# Minibinder substitutions at the ComC interface

The target is ComC from Pasteurella.

Target sequence: MSLGWSYTIFQMIQQYQQIRQIEEMLVYEKQDLQHNQQIFERLKQHITQSALTPTLTSQMTKINQYIHQHSHKIVLQSTEWTFHSFPLLNLQFQSYFADFHNFLTTLLTQYPQLKLSKLQLLKIANIEGVSVQVDILLQLQPIEE

Starting binder: DEAESNRLFQRALLAAADAAYELDSAESLPNARGITLVIESDDPRRVTARLTIGGTTYRFTIEAA

All structures and binding outcomes described here are computed predictions, not measurements.

## The binder's first strand and adjoining loop

Round 1 tests S41A at a binder loop position with no stable target contact. The mutant is classed as affinity-reducing in the prediction. It cannot be placed reliably on the target, and the contacts do not explain why.

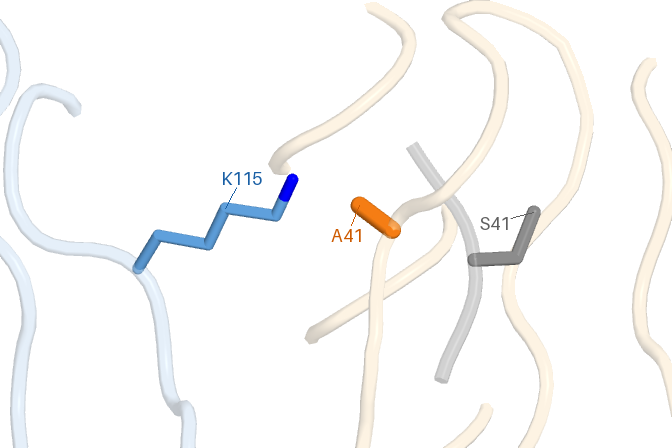
S41A overlaid on the earlier pose near target K115, with the old side chain gray, the new one orange and target residues blue. Dashes in these pictures mark polar contacts in a single prediction; the discussion ignores those that don't recur across predictions.

Round 2 makes I39V in the first strand, where I39 rests against target S117 and shares a backbone hydrogen bond with it. The variant's predicted binding far outperforms the start, making it the incumbent. V39 keeps both contacts and adds target L116. The pose shifts, bringing binder E2, N6 and R7 to target I143, L114 and T109, respectively. This reseating may matter more than valine itself.

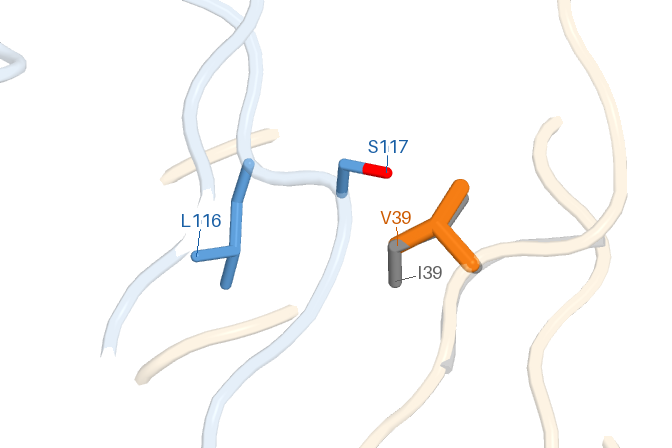
I39V beside target L116 and S117.

Round 3 tests G34Y/I35L, where G34 grazes target L121 and I35 meets it through packing and backbone pairing. Should these substitutions be made, recognition is expected to deteriorate sharply. No reliable pose emerges. Either change could disturb the pairing of the strands.

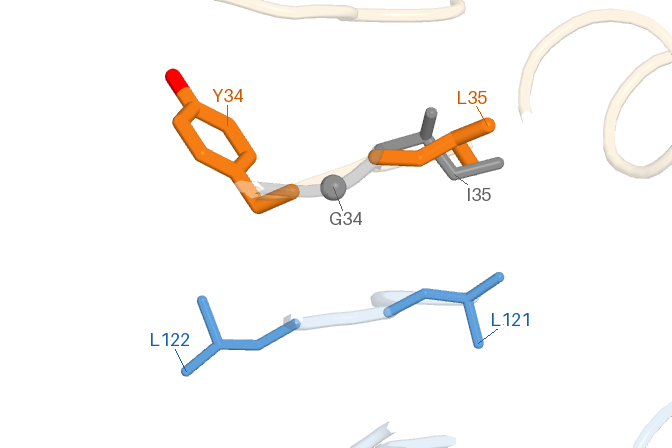
G34Y/I35L beside target L121 and L122.

## The first helix and its neighboring strand

Round 4 makes R7D in the first helix, where R7 hydrogen-bonds to the backbone of target T109 and lies against target P112. The computed classification is affinity-reducing. D7 finds no lasting partner, and binder E2, A3 and N6 lose contacts, suggesting that arginine's reach secures this end of the helix.

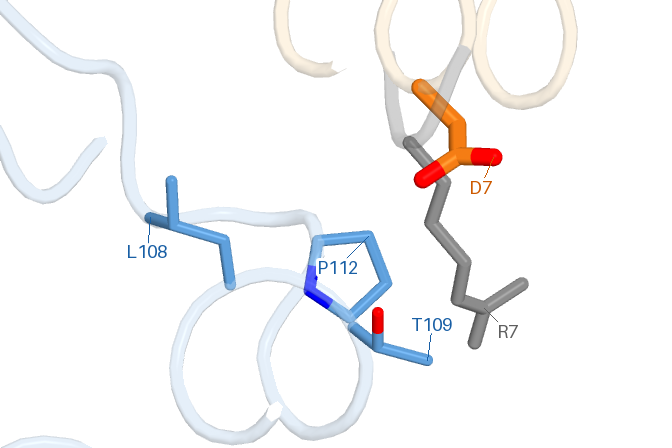
R7D beside target L108, T109 and P112.

Round 5 tests D24L/L37M. Helix residue D24 forms a salt bridge and a backbone hydrogen bond with target K123, while strand residue L37 pairs with the backbone of target L119. The variant outperforms the incumbent in modelled binding and replaces it. L24 lies against target K123, and M37 adds packing to its pairing with target L119. Nonpolar contact may suit these sites, but this round cannot apportion the credit.

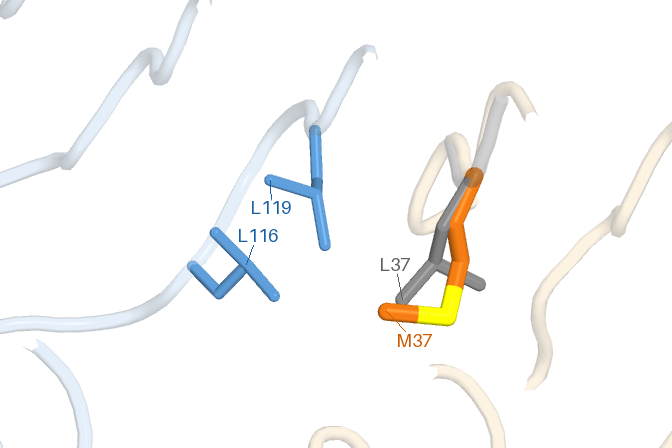
L37M beside target L116 and L119.

Round 6 makes L13F at a helix position that only brushes target L116. With this substitution, predicted recognition deteriorates greatly. The binder has no dependable pose, perhaps because the rigid ring does not fit beside the target strand.

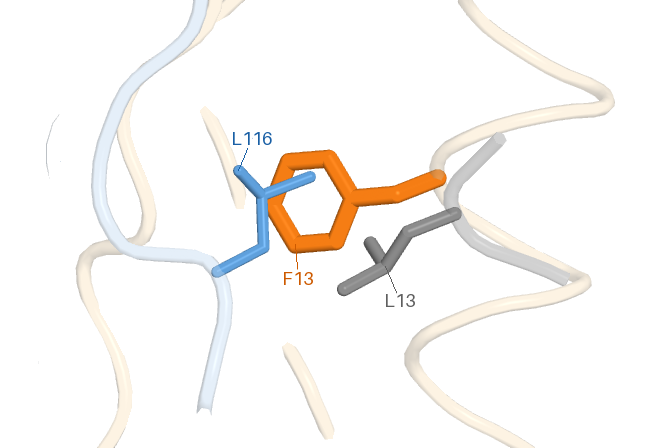
L13F beside target L116.

Round 7 tests R7I/L24R, replacing R7, which engages target T109 and P112, and L24, which contacts target K123. The mutant is predicted to be affinity-reducing. I7 keeps only target P112, and R24 scarcely reaches target K123. Other helix contacts rearrange, with new hydrogen bonds but lost packing. The missing R7 hydrogen bond or like charge near target K123 could be responsible.

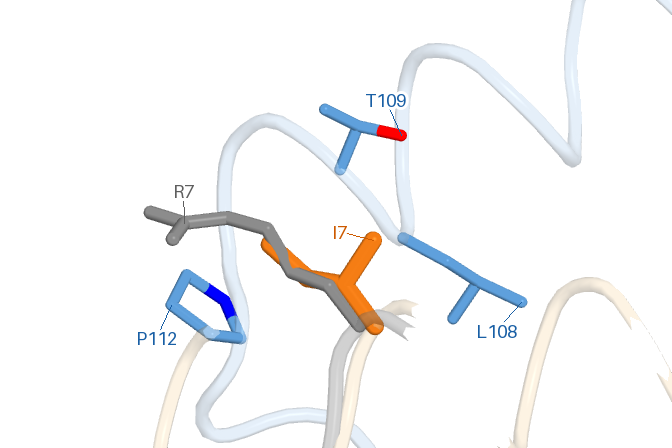
R7I beside target L108, T109 and P112.

Round 8 makes L14Y, where L14 nestles against L104, T105 and L108 of the target helix. The variant's computed binding falls far below the incumbent's. No convincing pose is found, suggesting that tyrosine is too bulky or polar for this patch.

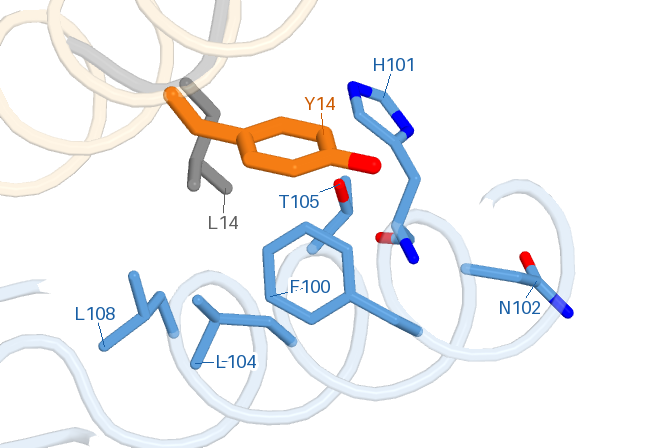
L14Y overlaid on the earlier pose among target F100, H101, L104, T105 and L108.

Round 9 tests D18T at a helix position touching target F97 and H101. Should it be made, recognition is predicted to improve, so it is carried forward. T18 retains target F97. Binder L13 gains target L116, and binder L14 trades target L108 for F100 and H101. Removing a charge beside an aromatic surface may help the helix settle.

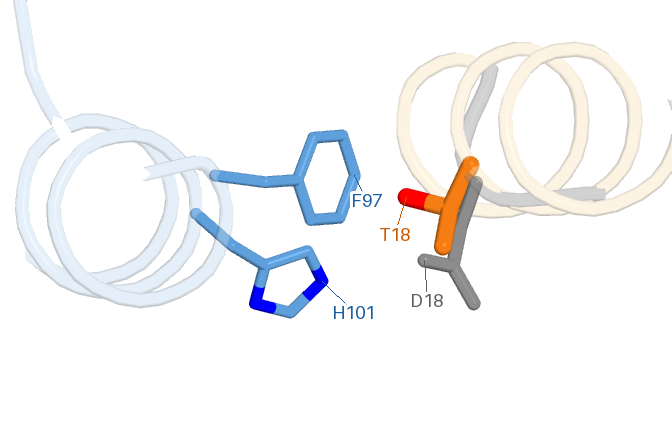
D18T beside target F97 and H101, with the old binder overlaid on the new pose.

Round 10 makes Y21S, where the helix tyrosine spans target F97, L121, K123 and V132. The computed classification is strongly affinity-reducing. S21 reaches only target F97, so the ring probably serves to bridge the target's helix and strands.

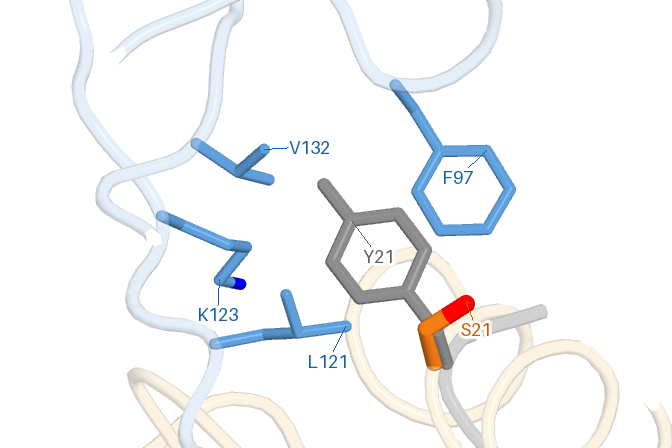
Y21S among target F97, L121, K123 and V132.

Round 11 tests L24A at the helix contact with target K123. The variant's predicted binding parallels that of the incumbent, which is retained. A24 has no persistent contact, implying that leucine's packing contributes little.

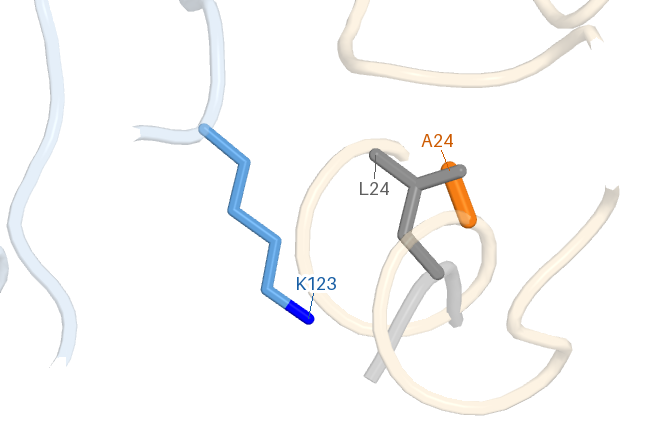
L24A beside target K123.

Round 12 makes N6Y/T18Q in the helix, where N6 skims target P112, K115 and I143, and T18 contacts target F97. With both made, recognition is expected to deteriorate greatly. Y6 meets target K115 and Q18 keeps target F97, but binder E2, A3 and R7 lose contacts. The start of the helix may be displaced, though neither substitution is isolated.

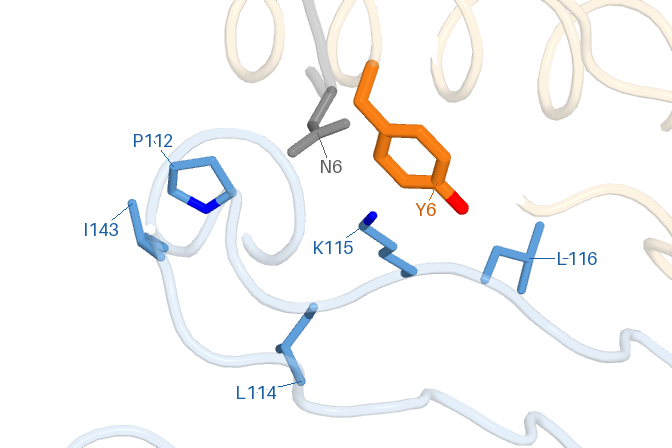
N6Y among target P112, L114, K115, L116 and I143.

Round 13 tests A3E/Q10N in the helix. A3 touches target P112, while Q10 lies against target L108 and K115 and hydrogen-bonds to the backbone of target L116. The mutant is modelled as affinity-neutral and is not kept. E3 contacts target P112 and I143, and N10 keeps target L108 while bonding to the backbones of target L114 and L116. These gains may offset contacts lost by binder E2, R7 and D42.

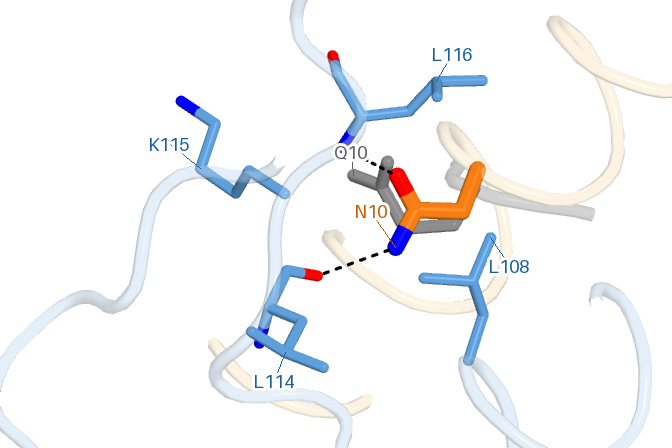
Q10N beside target L108, L114, K115 and L116.

Round 14 makes Q10I, replacing the same amide that bonds to target L116. The variant underperforms the incumbent in predicted binding. I10 touches target T105 and L108, while binder E2, A3 and R7 lose contacts. Packing apparently cannot replace the hydrogen bond.

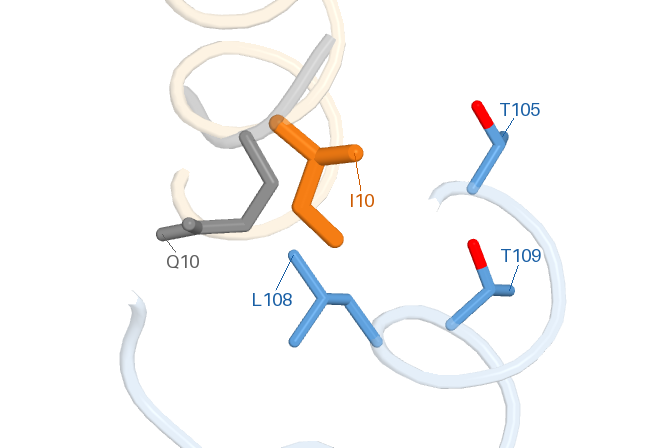
Q10I beside target T105, L108 and T109, with the old binder overlaid on the new pose.

## Contacts along the target strand

Round 15 tests the reversion M37L, where M37 both packs and pairs with target L119. Should it be made, recognition is expected to continue essentially unaltered, and M37 stays. L37 keeps only the backbone bond. Methionine's packing thus seems dispensable, which, together with L24A, points to removal of D24 as the likelier benefit in round 5.

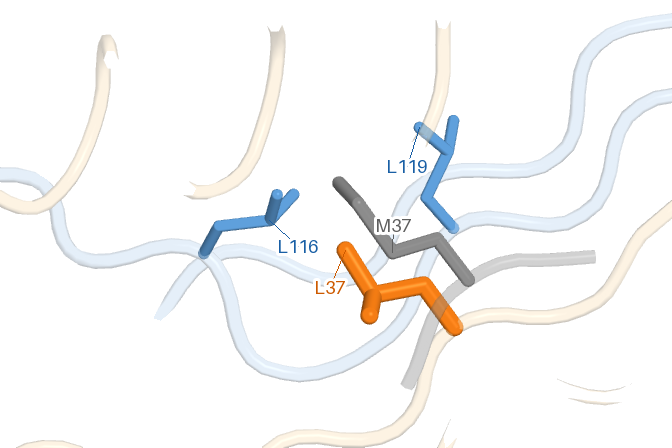
M37L beside target L116 and L119.

Round 16 makes S25N/V39I. Helix residue S25 has no regular partner, and V39 contacts target L116 and S117. The predicted classification is affinity-neutral, leaving the incumbent in place. N25 hydrogen-bonds to target K123 and I39 preserves valine's contacts, while binder L13 loses target L116. Either N25 offsets a cost of isoleucine, or valine matters less in this background than in round 2.

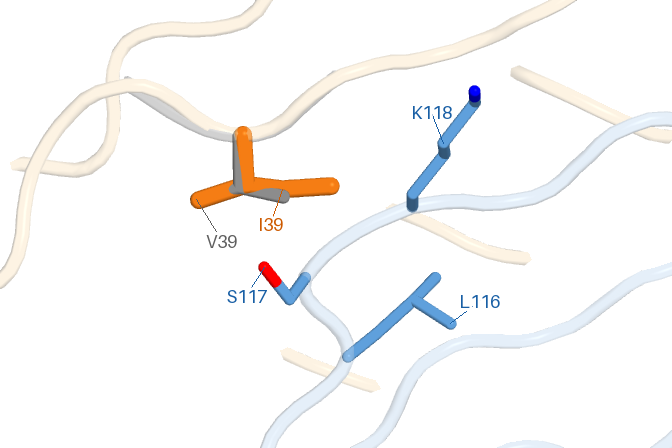
V39I beside target L116, S117 and K118.

Round 17 tests Q10R/M37T, altering the binder's contacts with target L108, K115 and L116 at position 10 and with target L119 at position 37. The variant's modelled binding trails the incumbent's by a wide margin. No pose is trustworthy. Arginine may crowd the amide's site, or threonine may support the strand poorly.

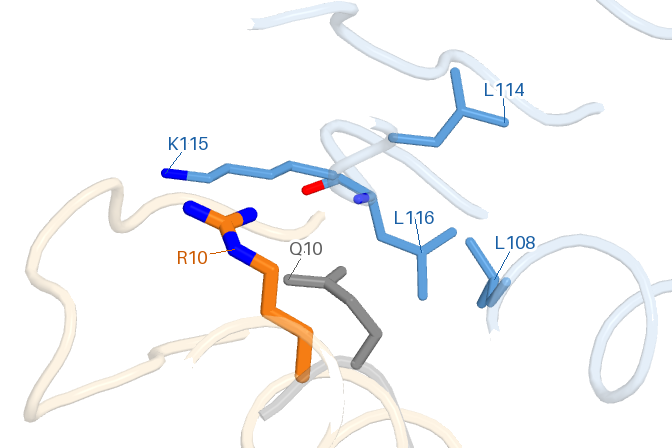
Q10R overlaid on the earlier pose beside target L108, L114, K115 and L116.

Round 18 makes Q10D/Y21E, replacing the amide bonded to target L116 and the ring spanning target F97, L121, K123 and V132. Should both be made, predicted recognition deteriorates severely. The binder cannot be docked with confidence, plausibly because acidic side chains supply neither the hydrogen-bond donor nor the broad nonpolar face.

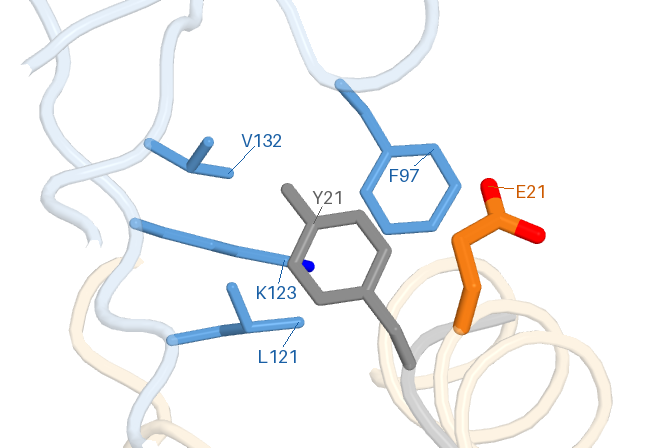
Y21E overlaid on the earlier pose among target F97, L121, K123 and V132.

## The whole interface

The best design is the round 9 variant, D18T/D24L/L37M/I39V. It is predicted to bind far better than the start, with a confidently modelled interface.

Final binder: DEAESNRLFQRALLAAATAAYELLSAESLPNARGITMVVESDDPRRVTARLTIGGTTYRFTIEAA

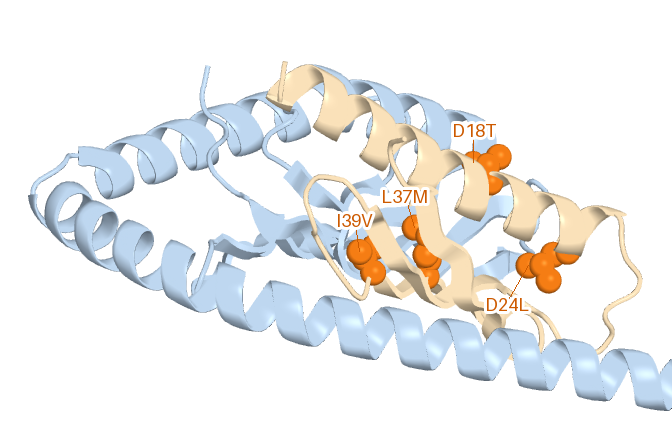
The final complex, with the target pale blue, the binder pale orange and side chains that differ from the start as orange spheres.

The predictions favor a binder that pairs a strand with ComC and lays a helix alongside. Binder R33, I35, M37 and V39 make backbone bonds to target K123, L121, L119 and S117, respectively. Valine is the safer choice at binder position 39, while position 37 accepts leucine or methionine.

On the binder helix, they favor arginine at 7 and an amide at 10 to reach the target backbone, leucines at 13 and 14, threonine over aspartate at 18, and tyrosine at 21. Leucine or alanine serves at 24. They disfavor aromatic bulk at 13 or 14, loss of the hydrogen-bond donors at 7 or 10, removal of the ring at 21, and alanine at loop position 41. G34Y/I35L, N6Y/T18Q and Q10R/M37T are also disfavored, though the evidence applies only to each pair.